# Substitutions in a minibinder against a Devosia DUF3168 protein

The target, a DUF3168 domain-containing protein from Devosia: MTEPSLALQMAIRARLVASPHVMELVEPPNIRDGGTRPEAFPSIILGSAQVETAGHYRTYRNVTVYLDLHIWGETLEATKNVGAAVSKALFGEPDVPGFDLTNGLSVERSIYMTDPSACGHGVVSLRALMGGAI

The starting minibinder, 84 residues long: KKFRKLREALAKYPSLKAIFEKMKNEAENARAEDLPRIADDGVAEMWHFMKKRGVEPNLIYAVRGQAVQAVAEGVHEARRRRAQ

In silico complex, binder last:
Amino acid sequence: MTEPSLALQMAIRARLVASPHVMELVEPPNIRDGGTRPEAFPSIILGSAQVETAGHYRTYRNVTVYLDLHIWGETLEATKNVGAAVSKALFGEPDVPGFDLTNGLSVERSIYMTDPSACGHGVVSLRALMGGAI
Amino acid sequence: KKFRKLREALAKYPSLKAIFEKMKNEAENARAEDLPRIADDGVAEMWHFMKKRGVEPNLIYAVRGQAVQAVAEGVHEARRRRAQ
Repeated sequence: MTEPSLALQMAIRARLVASPHVMELVEPPNIRDGGTRPEAFPSIILGSAQVETAGHYRTYRNVTVYLDLHIWGETLEATKNVGAAVSKALFGEPDVPGFDLTNGLSVERSIYMTDPSACGHGVVSLRALMGGAI
Repeated sequence: KKFRKLREALAKYPSLKAIFEKMKNEAENARAEDLPRIADDGVAEMWHFMKKRGVEPNLIYAVRGQAVQAVAEGVHEARRRRAQ
């Protein structure tokens, strides 16, 4: 079984790189996995994840995955615009091989702030309930 | 039906097929921690190839999205086979 947060991240990546709304704002190399603050703006960083096991063991397992996307922009406004495009791209139920997503992928919250060394920083916090057969 | 835009693009451009198959093979044999980098590098290479050939941007985006999804499915199947 693929690790749930990595499987979810791949499905999120597929949605972001397929979205005209996202791609008109963010250059392809600037959507990438975690790490340090990027040098190029705007960018989307697929960040840290938390996996919580839920439910009693049987032949089927449920986990809740929390995953943060970090958005960096030259201004707070640009950062919010990228966040809106991201939310639109992720609406619905992504196809995550090996897992069933109950109620799809949800945006729990979006926080946008001014960074002293960069103009804007956003955190889009995602939650998914993911079930998989053993 | 599934991945139709990807399949049509790969059939039209043998060099694009080579890029995709390299990405897919690397991802299926990679450690989990390398999967994001392999996917990012692969979709960047596909973008450059298709853009150079004048492919319409919305089609490029769709093909890349299908490519990542197809790779994710391949990785899942490869891991399942090894667990048997």

The site centers on a target helix bearing Leu6, Met10, Arg13, Ala14 and Val17. On one side lie the target's Pro28 loop and a strand carrying Arg32 and Asp33, and on the other is a loop with Asp95 and Pro97. The binder covers this surface mainly with helices 3 and 4.

All structures and binding outcomes here are computed rather than measured. Each mutant is compared with the parent, the best design up to that point.

## Helix 3 beside target Leu6

With binder Ala32 changed to Asp, predicted recognition of the target improves. Alanine only grazes target Leu6, whereas aspartate rests against it. Elsewhere, binder Asn58 meets target Pro20 and binder Arg79 hydrogen-bonds to target Thr2, so the benefit may extend beyond the substituted residue. This mutant becomes the parent.

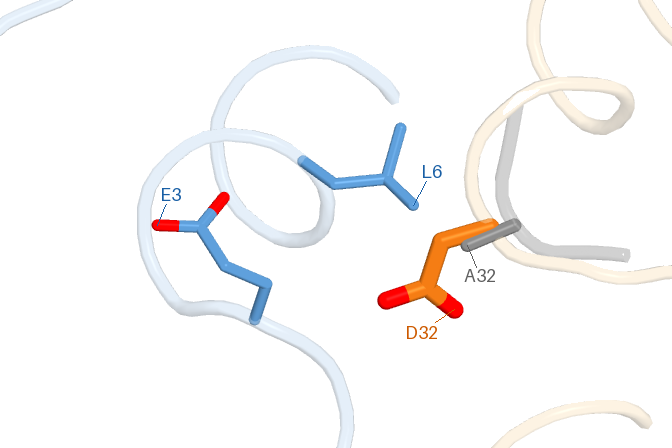
Ala32 to Asp near target Glu3 and Leu6, with the old side chain gray, the new one orange and target residues blue. Throughout, dashed lines are the polar contacts of just the one model drawn; the text goes by what most predictions agree on, which may be fewer bonds.

For Pro36 to Ala, the model expects binding to fall sharply. The proline sits against target Leu6 and Asp33, and without it the binder cannot be placed reliably. Its rigid ring probably supplies a shape that a methyl group cannot.

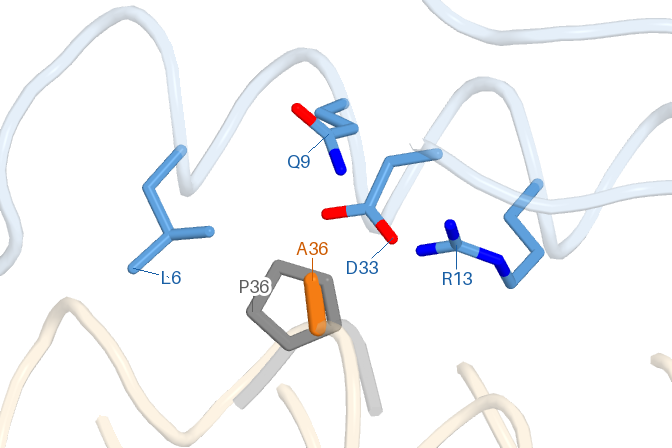
Pro36 to Ala, with target Leu6, Gln9, Arg13 and Asp33.

## The middle of helix 4, and the binder's N-terminus

The Val68 to Asp mutant is predicted to perform far worse than the parent. Valine lies against target Met10, Arg13 and Ala14, while the mutant has no dependable binding mode. Burying a carboxylate here likely costs more than the nearby arginine can repay.

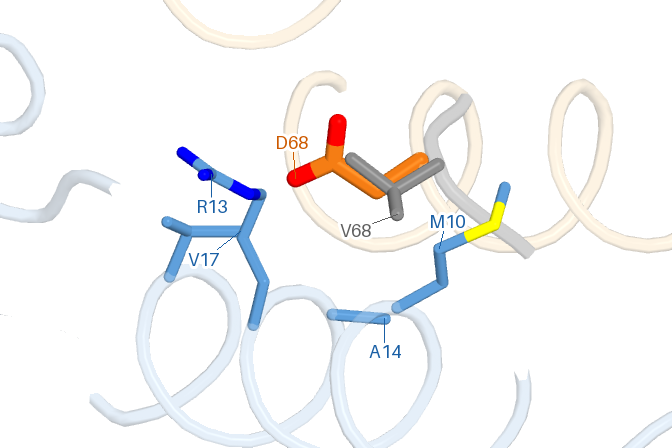
Val68 to Asp, with target Met10, Arg13, Ala14 and Val17.

With Lys1 changed to Ser, computed affinity is higher than the parent's. Neither residue keeps a steady contact with the target, and the hydrogen bond from binder Arg79 to target Thr2 disappears, so the contacts do not explain the gain. Ser1 joins Asp32 in the parent.

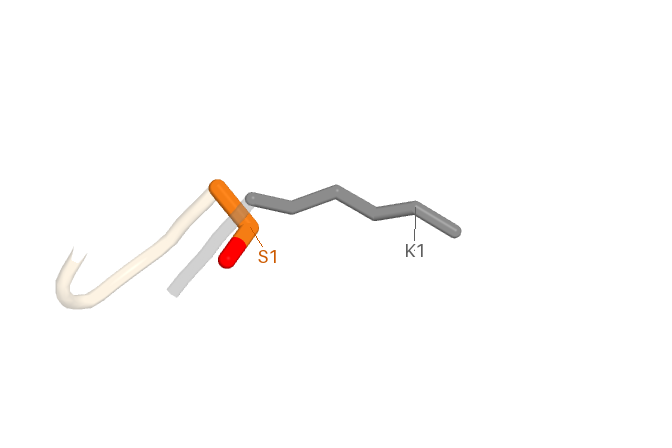
Lys1 to Ser, with no target residue near enough to draw.

Changing Val68 to Trp greatly decreases predicted affinity. Valine's fit against target Met10, Arg13 and Ala14 gives way to an uncertain complex. The indole is probably too large for the space between the helices.

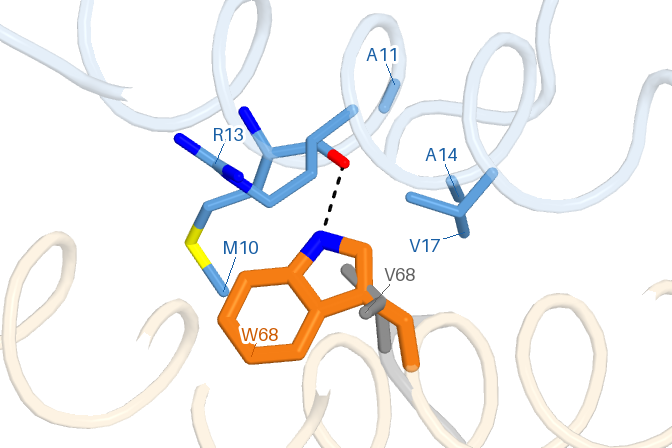
Val68 to Trp, with target Met10, Ala11, Arg13, Ala14 and Val17.

Val68 to Ile is a predicted loss for binding. Isoleucine reaches the same target residues as valine, but binder Ala39 loses touch with target Arg13, and binder Ala72 with target Met10. Even one extra carbon may hold its neighbors away from the target.

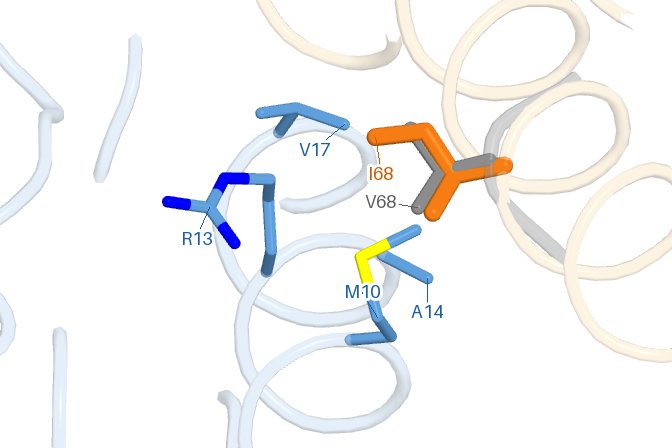
Val68 to Ile, with target Met10, Arg13, Ala14 and Val17.

In the Val68 to Leu mutant, modelled recognition is poorer than in the parent. Leucine keeps target Arg13 and Ala14 but gives up Met10, and binder Ala39 and Ala72 lose the same contacts as with isoleucine. Hydrophobicity alone seems insufficient without valine's compact shape, and Val68 stays.

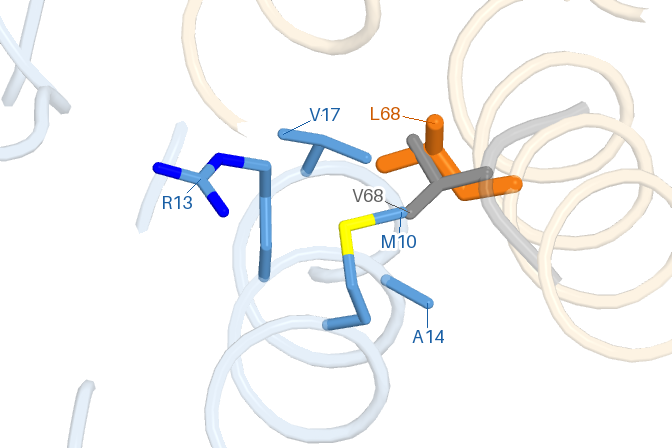
Val68 to Leu, with target Met10, Arg13, Ala14 and Val17.

## Helix 4 at the target's Pro97 loop

For Glu73 to Leu, binding is expected to drop steeply. Glutamate leans on target Pro97, close to the like charge of target Asp95. Removing that repulsion looks attractive, yet the mutant finds no convincing position on the target. The contacts leave this unexplained.

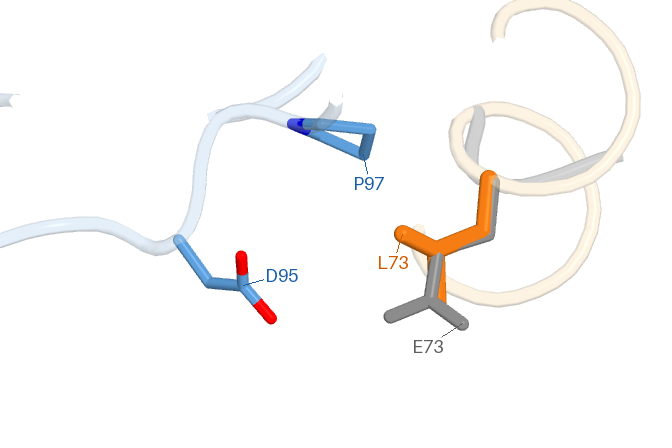
Glu73 to Leu, laid onto the parent's pose, with target Asp95 and Pro97.

The Ala72 to Leu mutant performs much worse than the parent in the predictions. Leucine retains alanine's contacts with target Met10 and Pro97 and adds Ala11. Across the interface, however, binder Ala39 parts from target Arg13, and binder Asp40 loses target Arg32 and its hydrogen bond to the target's Asp33 backbone. Added bulk on helix 4 appears to lever helix 3 out of place.

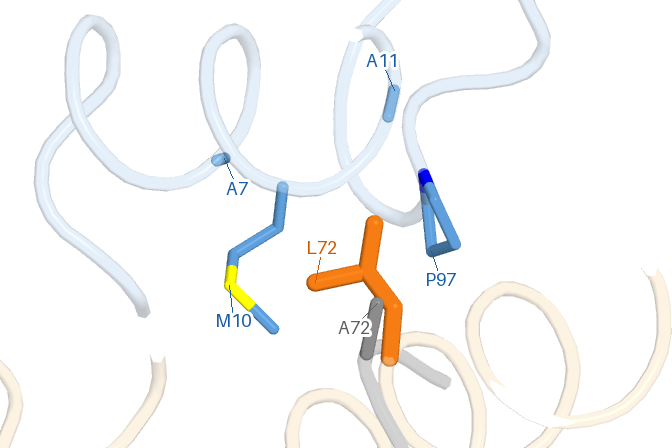
Ala72 to Leu, with target Ala7, Met10, Ala11 and Pro97.

## Helix 3 from target Leu6 to Arg13

With Asp32 changed to Arg, predicted affinity is far lower. Aspartate lies against target Leu6, while the arginine mutant has no trustworthy docked structure, despite the acidic target Glu3 nearby. A long, positive side chain may be unsuitable here, though the contacts do not show why.

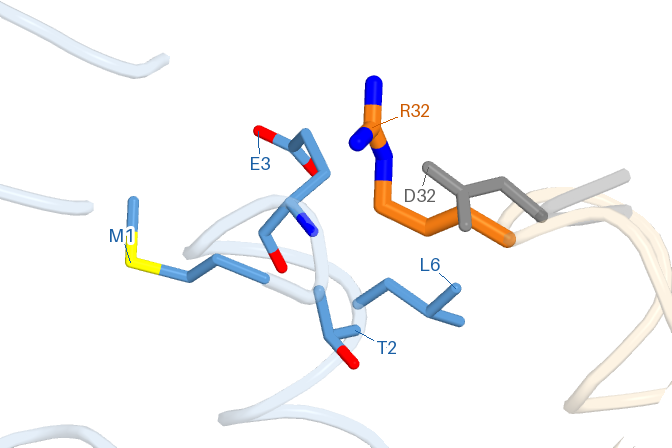
Asp32 to Arg, laid onto the parent's pose, with target Met1, Thr2, Glu3 and Leu6.

Changing Asp40 to Thr severely reduces computed affinity. Aspartate forms a salt bridge with target Arg13, touches target Arg32 and hydrogen-bonds to the backbone of target Asp33. Neutral, branched threonine cannot make the salt bridge, which may be why the binder's placement becomes uncertain.

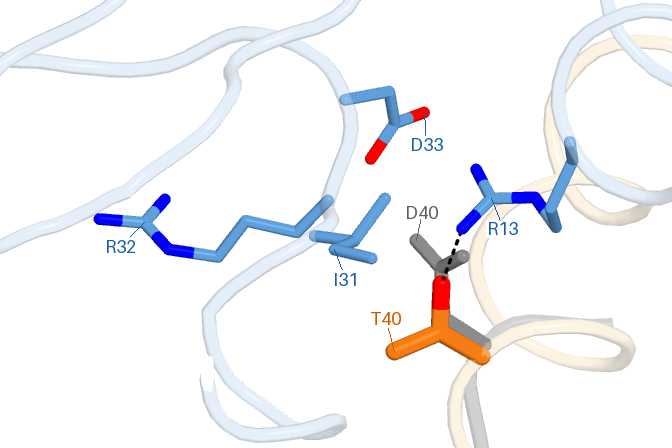
Asp40 to Thr, with target Arg13, Ile31, Arg32 and Asp33.

Asp40 to Ser is a large predicted loss for binding. Again no reliable complex emerges. Because serine is small and unbranched, the pair of results points toward the missing carboxylate, rather than crowding, as the cause.

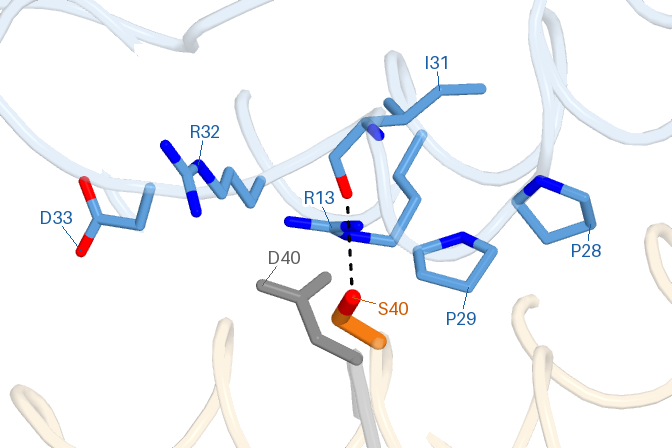
Asp40 to Ser, with target Arg13, Pro28, Pro29, Ile31, Arg32 and Asp33.

When Pro36 to Ala is made in the parent that now carries Ser1, predicted recognition is again far poorer. This time the complex can be read: alanine keeps target Asp33 but loses target Leu6. That suggests the proline ring serves to span the target's helix and strand.

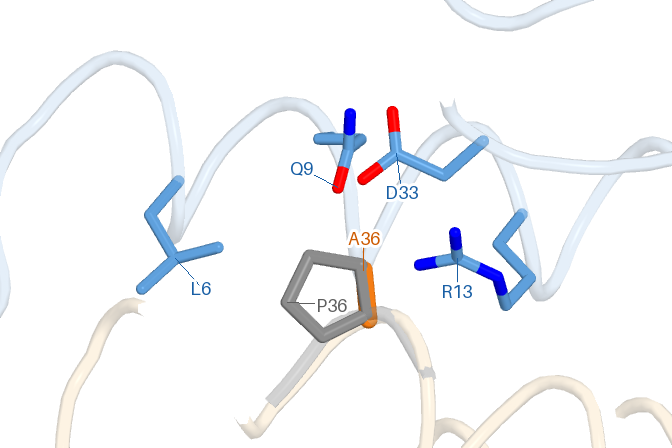
Pro36 to Ala in the Ser1 parent, with target Leu6, Gln9, Arg13 and Asp33.

For Ala39 to Arg, the model expects binding to fall a long way. Alanine tucks against target Met10 and Arg13, and the mutant has no well-defined bound position. Arginine probably crowds this spot while bringing its positive charge up to that of target Arg13.

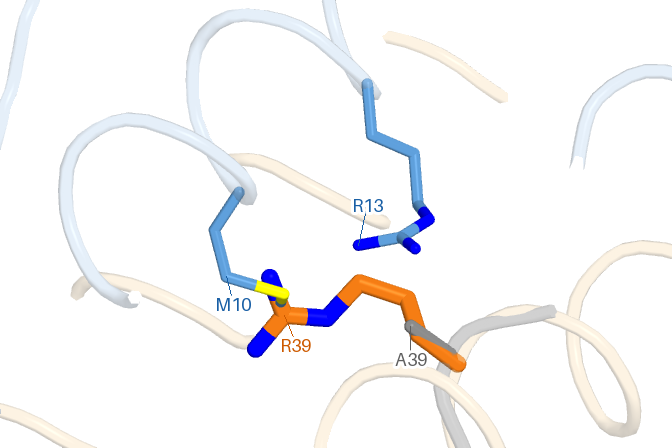
Ala39 to Arg, laid onto the parent's pose, with target Met10 and Arg13.

## The target's Val17 patch and the rim of the site

The Arg64 to Leu mutant is predicted to perform far better than the parent. On helix 4, arginine contacts target Val17 without forming a salt bridge to the target. Leucine touches both Val17 and Pro28, a nonpolar patch that plausibly suits it better.

Helix 3 also gains contacts: Asp32 hydrogen-bonds to the backbone of target Glu3, Pro36 meets target Gln9, and Ala44 meets target Pro29. Binder Leu35 and Tyr61 let go of target Leu6 and Pro20, respectively, suggesting that the binder resettles. Leu64 is carried forward with Ser1 and Asp32.

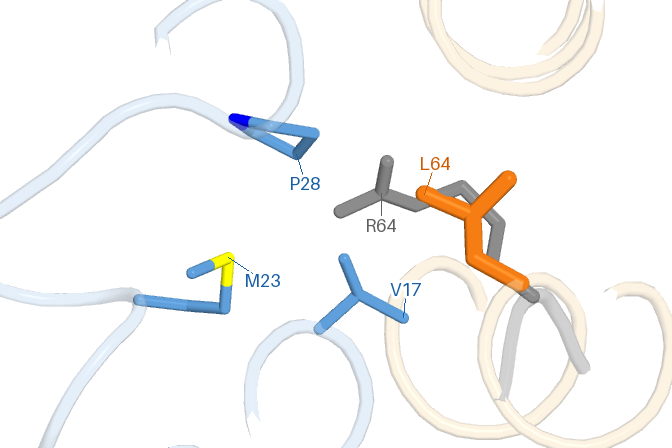
Arg64 to Leu, with target Val17, Met23 and Pro28.

With Asp32 changed to Tyr, computed affinity is similar to the parent's. Tyrosine keeps target Leu6 and trades the hydrogen bond to target Glu3 for packing against it, while binder His76 gains a hydrogen bond to target Thr2. Contact with Leu6 may therefore matter more than negative charge. The parent keeps Asp32.

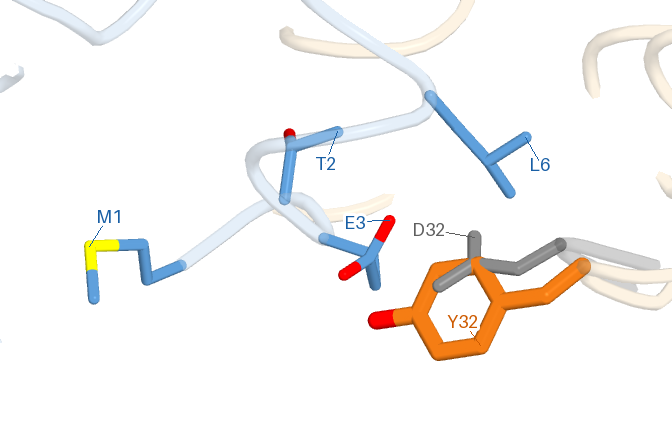
Asp32 to Tyr, with target Met1, Thr2, Glu3 and Leu6.

Changing Val43 to Trp, on helix 3, strongly decreases predicted affinity. Valine only brushes target Arg13, Val17 and Pro28, whereas tryptophan presses against them. Binder Arg79 picks up target Thr2, but binder Pro36 loses target Gln9. The ring may overfill the space, so closer contact need not mean a better fit.

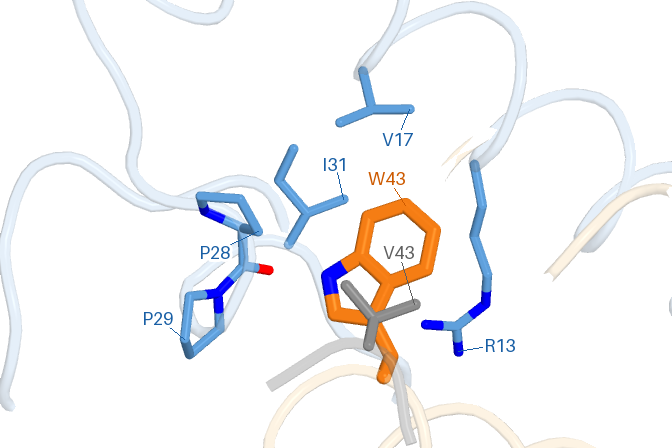
Val43 to Trp, with target Arg13, Val17, Pro28, Pro29 and Ile31.

Gln69 to Asn, on helix 4, is predicted to be roughly neutral for binding. Glutamine rests on target Asp95 and hydrogen-bonds to its backbone, while the shorter asparagine scarcely reaches target Ala14 or Asp95. The bond from binder Asp32 to target Glu3 also goes. These hydrogen bonds seem to add little, perhaps because water can replace them. Gln69 stays.

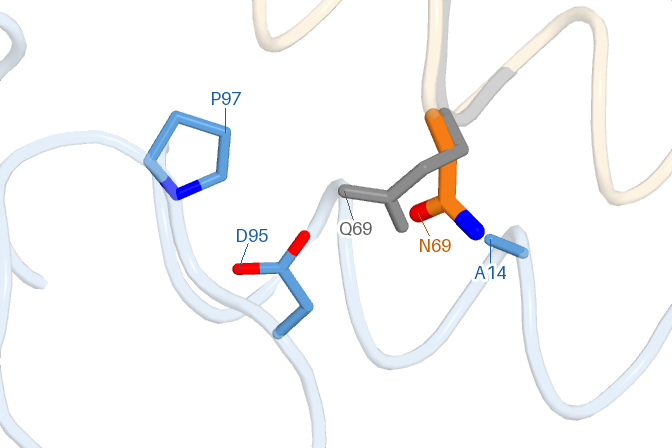
Gln69 to Asn, with target Ala14, Asp95 and Pro97.

## The whole interface

The best design combines Lys1 to Ser, Ala32 to Asp and Arg64 to Leu, and is predicted to bind far better than the start.

Its sequence: SKFRKLREALAKYPSLKAIFEKMKNEAENARDEDLPRIADDGVAEMWHFMKKRGVEPNLIYAVLGQAVQAVAEGVHEARRRRAQ

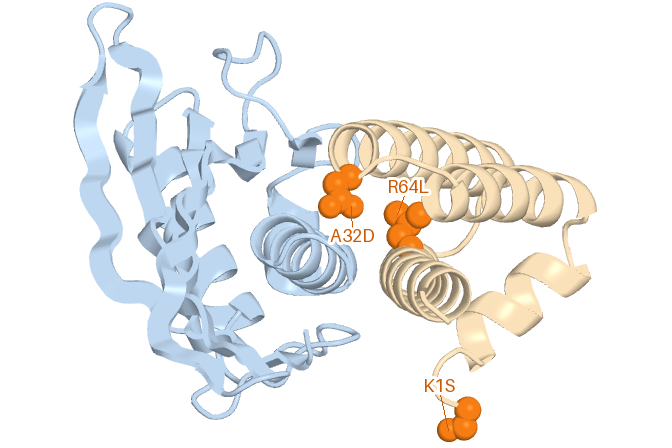
The final complex, with the target pale blue, the binder pale orange and the side chains that differ from the start as orange spheres.

The predictions favor a binder that meets the target's central helix with small nonpolar side chains: Ala39, Val68 and Ala72 around target Met10, with Val43 nearby. On helix 3, they favor Pro36 spanning target Leu6 and Asp33, and a carboxylate at position 40 for target Arg13 and the adjacent strand. Position 64 does better with leucine than arginine against target Val17 and Pro28.

The rim allows more choice: aspartate or tyrosine at binder position 32, and glutamine or asparagine at 69. Serine is preferred to lysine at position 1, and glutamate to leucine at 73, for reasons the contacts do not reveal. The predictions argue against arginine at 32 or 39, aspartate at 68, trimming Pro36 to alanine, replacing Asp40's carboxylate with a hydroxyl, and adding bulk at 43, 68 or 72.